# Design review: a nanobody against a Hymenobacter DUF5615 protein

The target was a DUF5615 domain-containing protein from Hymenobacter, possibly a single domain of it. All structures and binding outcomes described here were computed, and none came from an assay.

Target sequence: MDILFDLNLDHAYAEHLRQQHPDSLVAQELITDLEDKIGAAVNLVWQRHRTLPAVGDRVEVDSEWVIITARTFGQDGSVWLAAGRFEA

Starting nanobody (VHH): EVQLQASGGGFVQPGGSLRLSCAASGSTRLLRNVGWFRQAPGKEREFVSAIRWSGSDTSYYADSVKGRFTISRDNSKNTVYLQMNSLRAEDTATYYCAPWFPYGDVGDYDYWGQGTQVTVSS

This is the structural model for those sequences.
């Protein structure tokens, strides 16, 4: 049985990207692409290790780090993750 | 009890338009990712469209409906809409809305309430 989960950038990270990319269509495409990459990385870890990242864990995408800033569990057993900017 | 309820179906002629609604009560978590699915008699349920919260909304469509259907959300009404234009006979089905997840198959879970019937016939 696979896990039901989704992942979004947290508000601060999404807003940071929008500020850096004034064209709203370009900004939205970048946000969506990054969310898909992070989600795929998390899904691969689930498939290999049967674990999901907790708040404070880092996830590597394109040789960069993001940090998990929220993890919410639904009554249906679903999981929602929020990813933020990692600042060393 | 199911918190997502599909409505707005009906009879329409080919080429016509119809707007379906998916209403939620209570928690707004069910509104973050919503999918539309349809099932015609004797066929398996198939994905139609989904809307994903992504700092703003991101929309997904099955190839068979791209360019004809538009999914949208009105958070002030806790409602997701499916605007169906240029309807064809093959769009005839019972339509359902349910929580949608990019990872995992909701077909294995008991999310399926009553749907709304769409019939496209001359």
């Amino acid at each position: 049985m696979d896990i039901l989960f989704d992942l979004n950038l947290d508000h601060a990270y999404a807003e940071h990207l929008r500020q850096q990319h004034p064209d709203s269509l370009v900004a939205q495409e970048l946000i969506t692409d990054l969310e898909d990459k992070i989600g795929a990385a998390v899904n691969l870890v689930w498939q290999r290790h049967r674990t999901l990242p907790a708040v404070g864990d880092r996830v590597e995408v394109d040789s960069e780090w993001v940090i998990i800033t929220a993890r919410t569990f639904g009554q249906d057993g679903s999981v929602w993750l929020a990813a933020g900017r990692f600042e060393a | 009890e199911v918190q997502l309820q599909a409505s707005g179906g009906g009879f329409v002629q080919p080429g016509g338009s119809l707007r379906l609604s998916c209403a939620a009560s209570g928690s707004t978590r069910l509104l973050r990712n919503v999918g539309w699915f349809r099932q015609a008699p004797g066929k398996e349920r198939e994905f139609v469209s989904a809307i994903r919260w992504s700092g703003s909304d991101t929309s997904y469509y099955a190839d068979s409906v791209k360019g004809r259907f538009t999914i949208s959300r009105d958070n002030s009404k806790n409602t997701v809409y499916l605007q169906m234009n240029s309807l064809r006979a093959e769009d005839t089905a019972t339509y359902y809305c349910a929580p949608w997840f990019p990872y995992g198959d909701v077909g294995d879970y008991d999310y399926w309430g009553q749907g709304t019937q769409v019939t496209v016939s001359s």

The starting design had no reliably modelled position on the target. Each mutant was compared with the parent sequence, meaning the best design up to that point. Mutations always refer to the binder, and numbering runs sequentially along each chain rather than by an antibody scheme.

## The loops along the target's first strand

Ser56Phe/Tyr103Phe changed CDR2 and CDR3, neither of which yet had assignable contacts. With these mutations, the target was predicted to be held more tightly, and the mutant became the parent. Phe56 lay against the target's helical Gln28 and Ile31. Phe103 made a backbone-to-backbone hydrogen bond with target Phe5 and packed against Phe5, Asp6, Asp36 and Gly39. Both rings plausibly buried nonpolar surface, though their contributions were not separated here.

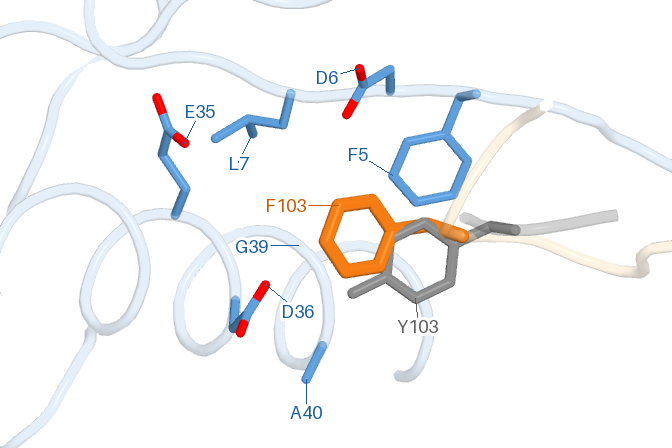
Tyr103Phe near target Phe5, Asp6, Asp36 and Gly39, with the old side chain gray, the new one orange and target residues blue. Dashes in these pictures mark polar contacts in a single prediction; a bond that most other predictions lack is treated as absent in the text.

Phe56Leu/Phe101Tyr/Pro102Ser altered the ring on target Gln28 and Ile31, a CDR3 ring on Leu4, Phe5, Ser78 and Trp80, and a proline against Asp6. Compared with the parent, this binder showed a large loss of predicted affinity. It had no dependable placement. A buried hydroxyl, a looser loop or reduced packing could each have contributed.

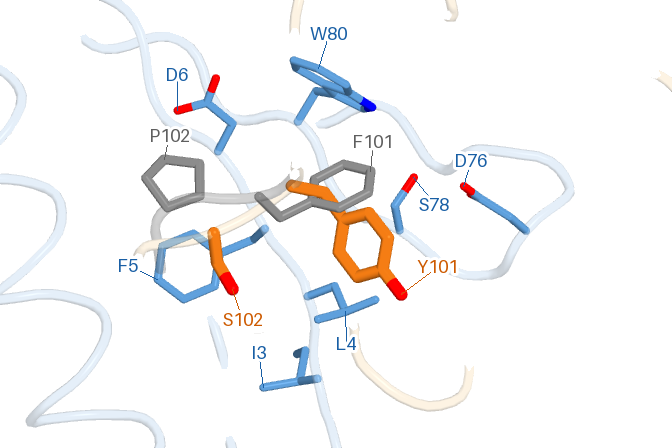
Phe101Tyr/Pro102Ser overlaid on the parent's pose, near target Leu4, Phe5, Asp6 and Trp80.

Asn33Met replaced a CDR1 residue that hydrogen-bonded to target Asp6 and leaned on Trp80. Its computed affinity came out far behind the parent's. The binding mode became uncertain, probably because methionine is longer and cannot donate that hydrogen bond.

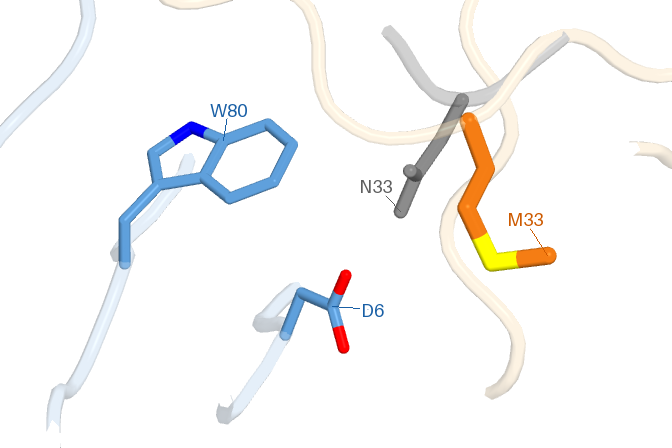
Asn33Met overlaid on the parent's pose, beside target Asp6 and Trp80.

Gly104Arg/Tyr109Leu changed a CDR3 glycine that grazed target Ile3, Phe5 and Asn43, and a tyrosine resting on Leu4. Were the pair adopted, the target was expected to be held far more weakly. No clear complex emerged. Arginine may have crowded the strand, but it was not tested alone.

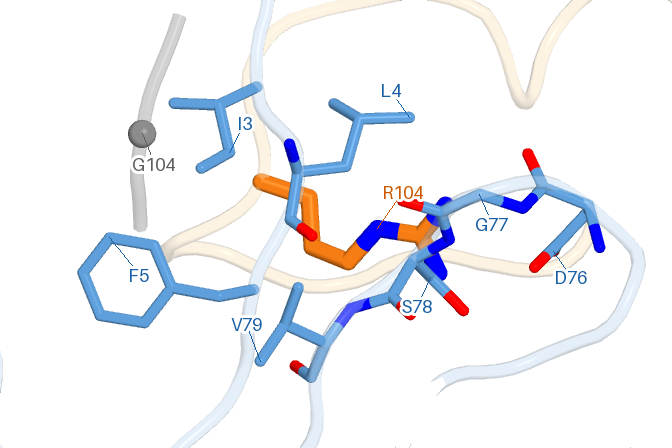
Gly104Arg overlaid on the parent's pose, near target Ile3, Leu4 and Phe5.

## The polar contacts around target Asp6, Asn8 and Glu35

Ser54Tyr replaced a CDR2 serine hydrogen-bonded to target Glu35. Relative to the parent, the mutant showed a steep fall in modelled affinity. It could not be placed with confidence, suggesting that the site suited a small hydroxyl and lacked room for a ring.

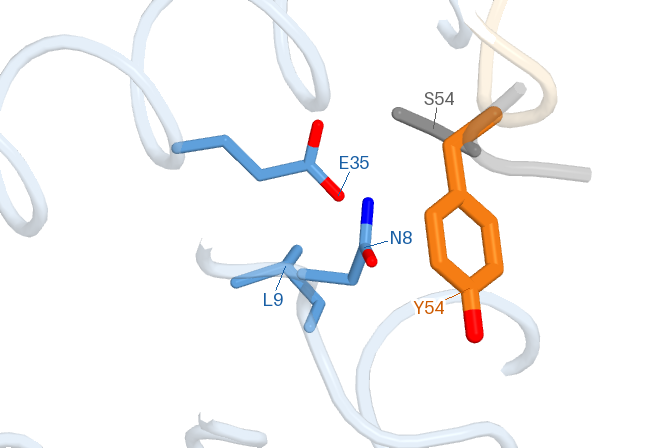
Ser54Tyr overlaid on the parent's pose, near target Asn8, Leu9 and Glu35.

Arg52Asp/Phe103Ile/Asp105Ile altered Phe103 and two charged residues. Arg52, in CDR2, formed salt bridges with target Asp6 and Glu35 and bonded to the Leu7 backbone. Asp105, in CDR3, paired with the Ile3 backbone, hydrogen-bonded to Trp46 and formed a salt bridge with Arg50, despite lying against the like-charged Asp2. Predicted affinity finished far behind the parent's, with no settled orientation. Placing an acid among the target's acids was a likely cost, confounded by the loss of the ring and of the Arg50 pairing.

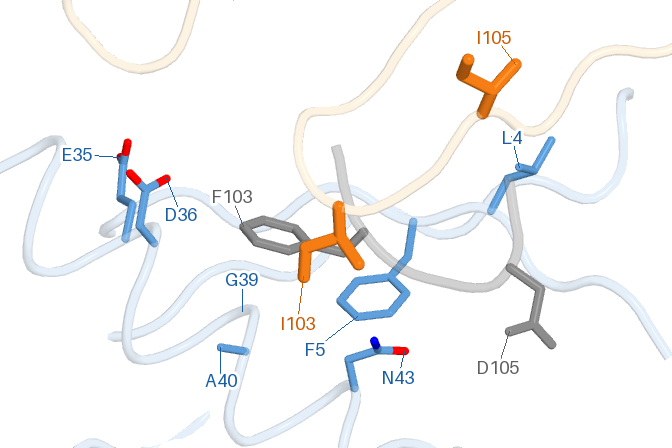
Phe103Ile/Asp105Ile overlaid on the parent's pose, near target Phe5, Asp36, Gly39 and Asn43.

Arg32Tyr replaced a CDR1 arginine that hydrogen-bonded to target Asn8 and lay on Trp80. With tyrosine there, the target was predicted to be held much more weakly. The docking became unreliable. A rigid ring presumably could not match arginine's flexible reach, or its charge on this acidic target.

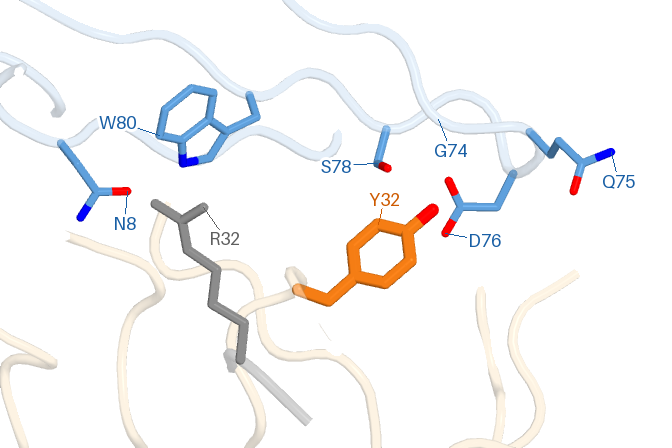
Arg32Tyr near target Asn8, Asp76, Ser78 and Trp80.

## The flanks of CDR3 and CDR2

Val106Gly removed a CDR3 side chain that packed against target Leu4. Compared with the parent, the binder showed a gain in predicted affinity, and the mutation was kept. Gly106 only brushed Ile3 and Leu4, so added contact did not explain the gain. Glycine may have let the loop turn more easily.

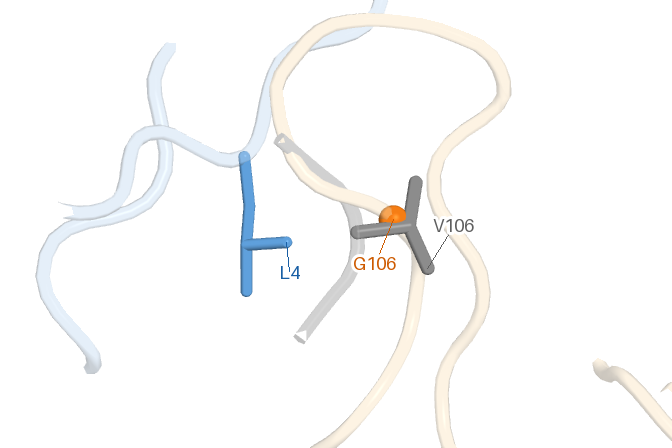
Val106Gly beside target Leu4.

Phe56Ser restored the original serine in place of the ring on target Gln28 and Ile31. Its modelled affinity came out behind the parent's. The complex persisted, with Ser56 touching Gln28 but no longer Ile31. Binder Thr58 gained packing on target Thr32, and binder Phe103 traded contact with Asp6 for Asn43. The ring therefore appeared helpful, probably by covering Ile31, but was not essential to the pose.

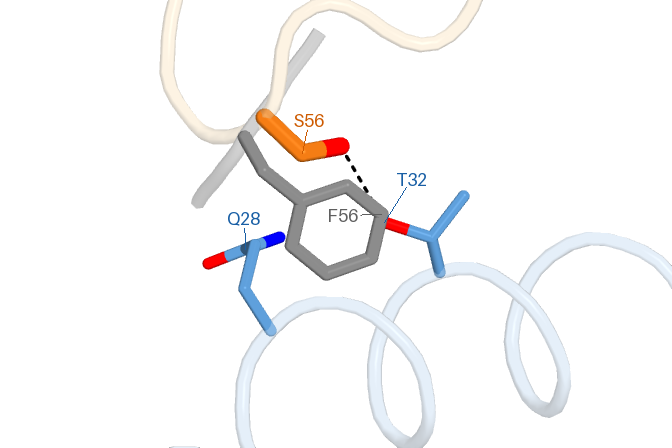
Phe56Ser near target Gln28 and Thr32, with the parent overlaid on the mutant's pose.

Arg52Met/Trp53Phe changed the arginine, now paired with target Asp36 as well as Asp6 and Glu35, and a tryptophan whose backbone bonded to Asn8. Were these adopted, the computed hold on the target would be far weaker. No convincing arrangement remained. Methionine offered no charge to the acidic cluster, although the smaller ring at 53 could also have mattered.

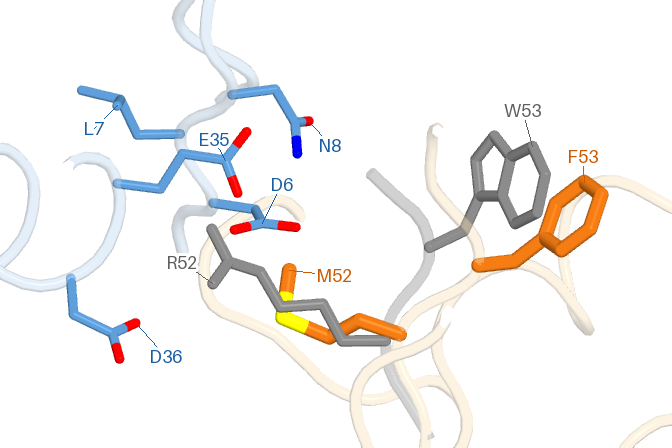
Arg52Met/Trp53Phe overlaid on the parent's pose, near target Asp6, Asn8, Glu35 and Asp36.

Leu30Ala/Gly55His/Gly107Asp changed a CDR1 leucine with no consistent contact, a CDR2 glycine grazing target Arg18 and a CDR3 glycine grazing Leu4. Against the parent, this binder showed a rise in predicted affinity, and all three mutations were carried forward. His55 hydrogen-bonded to the target's Leu9 backbone, packed on Ala14 and bonded through its own backbone to Arg18. Ala30 and Asp107 made no steady contact. The histidine offered the most visible explanation, but its effect was not isolated.

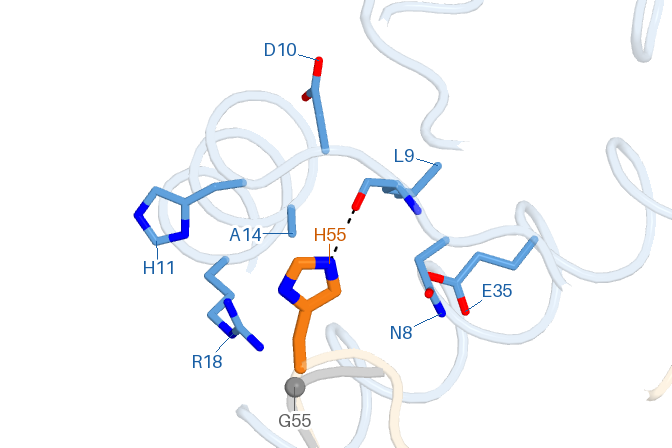
Gly55His near target Leu9, Ala14 and Arg18.

## The centre of the interface

Phe103His/Asp105Lys replaced the ring between target Phe5 and the helix, and the aspartate that engaged Ile3, Trp46, Arg50 and now Gln47. Computed affinity fell far behind the parent's, and the placement became doubtful. Lysine might have suited target Asp2, but it would have faced Arg50, while histidine made a packing position more polar.

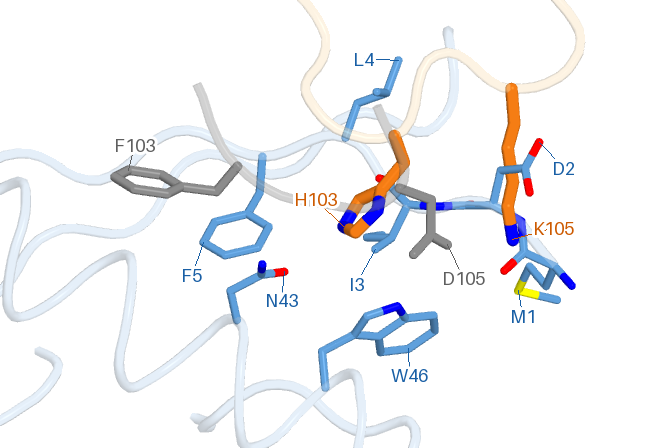
Phe103His/Asp105Lys overlaid on the parent's pose, near target Asp2, Ile3, Phe5 and Trp46.

Arg32Tyr/Thr58Ser/Phe103Leu changed the arginine bonded to target Asn8, a CDR2 threonine skimming Thr32 and the ring on Phe5. With this set, the target was expected to be held much more weakly. No trustworthy pose was found. Arg32Tyr alone had done the same to an earlier parent, so little could be inferred about the other two.

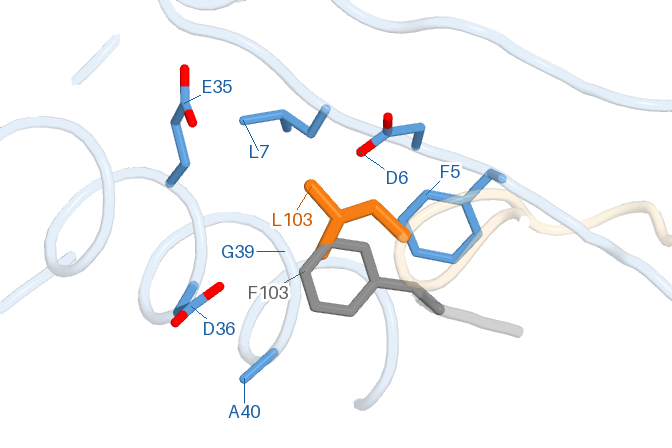
Phe103Leu overlaid on the parent's pose, near target Phe5, Asp6, Asp36 and Gly39.

Arg52Leu/His55Pro/Phe101Tyr altered the arginine in the target's acidic cluster, the histidine by Leu9 and Ala14, and the ring over Leu4 and Trp80. Compared with the parent, the mutant showed a large drop in modelled affinity. Its position was unresolved. Lost salt bridges, lost hydrogen bonding and a hydroxyl in a largely nonpolar patch were all possible causes.

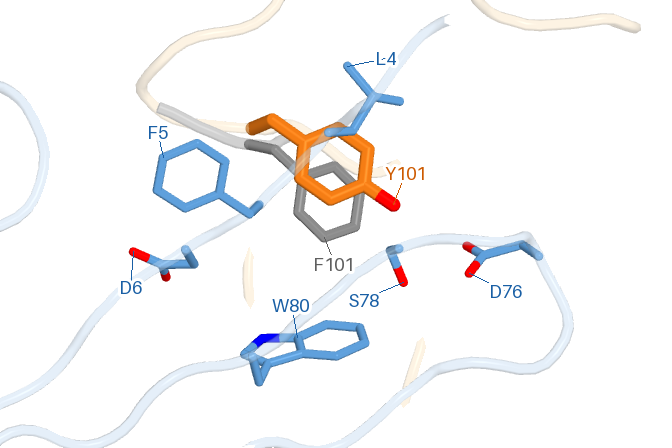
Phe101Tyr overlaid on the parent's pose, near target Leu4, Phe5, Ser78 and Trp80.

## The CDR3 loop and the CDR2 turn

Tyr109Arg replaced a CDR3 tyrosine that packed on target Leu4 and hydrogen-bonded to Asp76. Its predicted affinity came out ahead, and it became the parent. Arg109 made no lasting contact, while binder Ser54 gained packing on target Asn8. The contacts did not readily explain the gain, though longer-range attraction to the acidic target was possible.

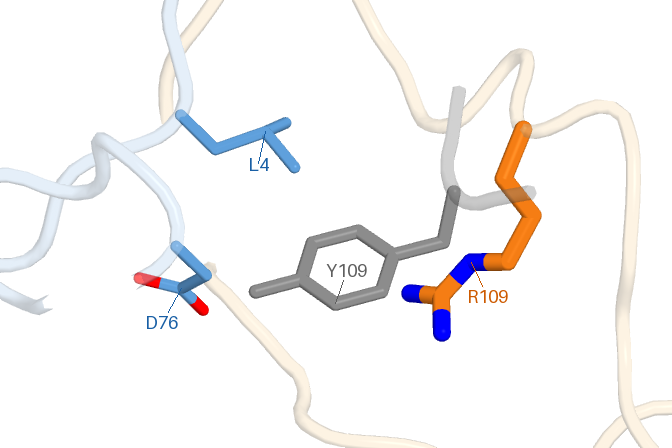
Tyr109Arg near target Leu4 and Asp76.

Gly104Ser added a small side chain where the binder's backbone hydrogen-bonded to target Asn43. Were it adopted, the target was predicted to be held far more weakly. The pose survived, but Ser104 bonded to the Ile3 backbone and packed on Leu4 instead. In CDR2, Arg52 switched from target Asp36 to Glu35, Trp53 gained contact with Asn8 as Ser54 lost its packing there, and His55 lost its bond to Arg18. Even a small side chain seemed enough to shift how the loops were seated.

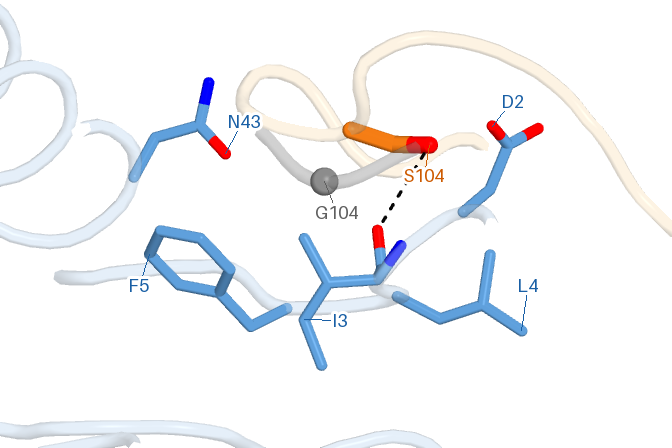
Gly104Ser near target Ile3, Leu4, Phe5 and Asn43.

Pro102Ile/Gly106Ala/Asp107Asn changed the proline on target Asp6 and two CDR3 residues in light contact with Leu4. Relative to the parent, the binder showed a severe loss of computed affinity. It lacked a well-defined binding mode. Replacing both a proline and a glycine may have reshaped the loop, with no single mutation demonstrably responsible.

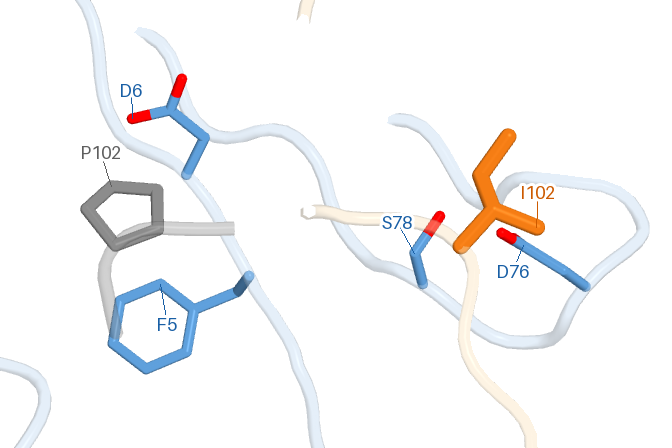
Pro102Ile overlaid on the parent's pose, near target Phe5, Asp6, Asp76 and Ser78.

His55Pro replaced only the histidine that engaged target Leu9, Ala14 and Arg18. Its predicted affinity ended far behind the parent's, with no credible placement. Proline cannot donate a hydrogen bond and may also have distorted the turn, so the drop could reflect more than the missing histidine.

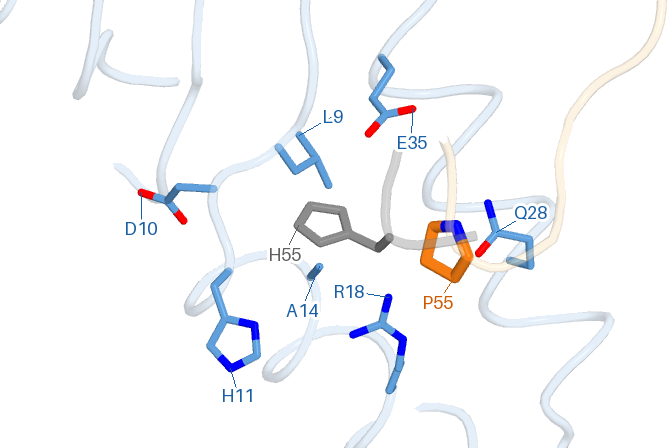
His55Pro overlaid on the parent's pose, near target Leu9, Ala14 and Arg18.

## What the target wanted

The best design was the parent established by Tyr109Arg, carrying Leu30Ala/Gly55His/Ser56Phe/Tyr103Phe/Val106Gly/Gly107Asp/Tyr109Arg. It was predicted to bind far better than the start, through a confidently modelled interface.

Its sequence: EVQLQASGGGFVQPGGSLRLSCAASGSTRALRNVGWFRQAPGKEREFVSAIRWSHFDTSYYADSVKGRFTISRDNSKNTVYLQMNSLRAEDTATYYCAPWFPFGDGDDRDYWGQGTQVTVSS

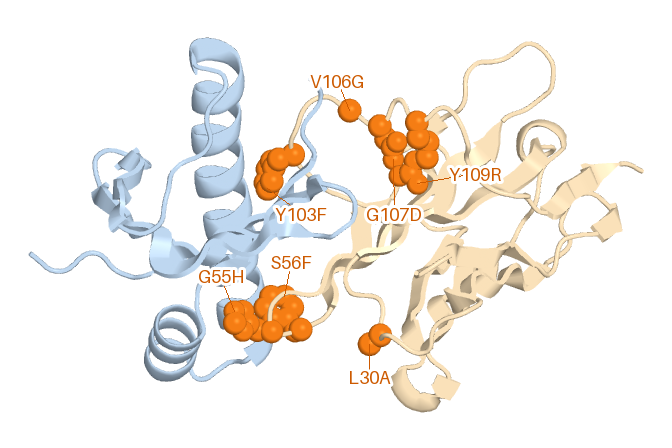
The final complex, with the target pale blue, the binder pale orange and side chains that differ from the start shown as orange spheres.

The predictions favored a CDR3 paired backbone-to-backbone with target Ile3 and Phe5. Binder Phe101 covered the patch around target Leu4 and Trp80, Pro102 sat on Asp6, and Phe103 fitted between strand and helix. Asp105 supplied an acid for target Trp46 and Arg50. These four were only changed alongside other mutations, so their individual requirements remained inferred. Single mutations supported glycine at binder positions 104 and 106, and arginine over tyrosine at 109.

In the other loops, the predictions favored positive charge and hydrogen-bond donors: Arg52 against target Asp6 and Asp36, Asn33 on Asp6, a small Ser54 by Asn8 and Glu35, and His55 at the Leu9 backbone. Arg52, too, was never tested alone. Binder Arg32 on target Trp80 and Phe56 on Ile31 completed the interface.

The clearest changes to avoid were tyrosine at binder positions 32 or 54, methionine at 33, proline at 55 and even a side chain as small as serine at 104. Removing the ring at 56 carried a smaller predicted cost, and every mutant that removed the charge of Arg52 or Asp105, or reversed it, was predicted to bind far more weakly.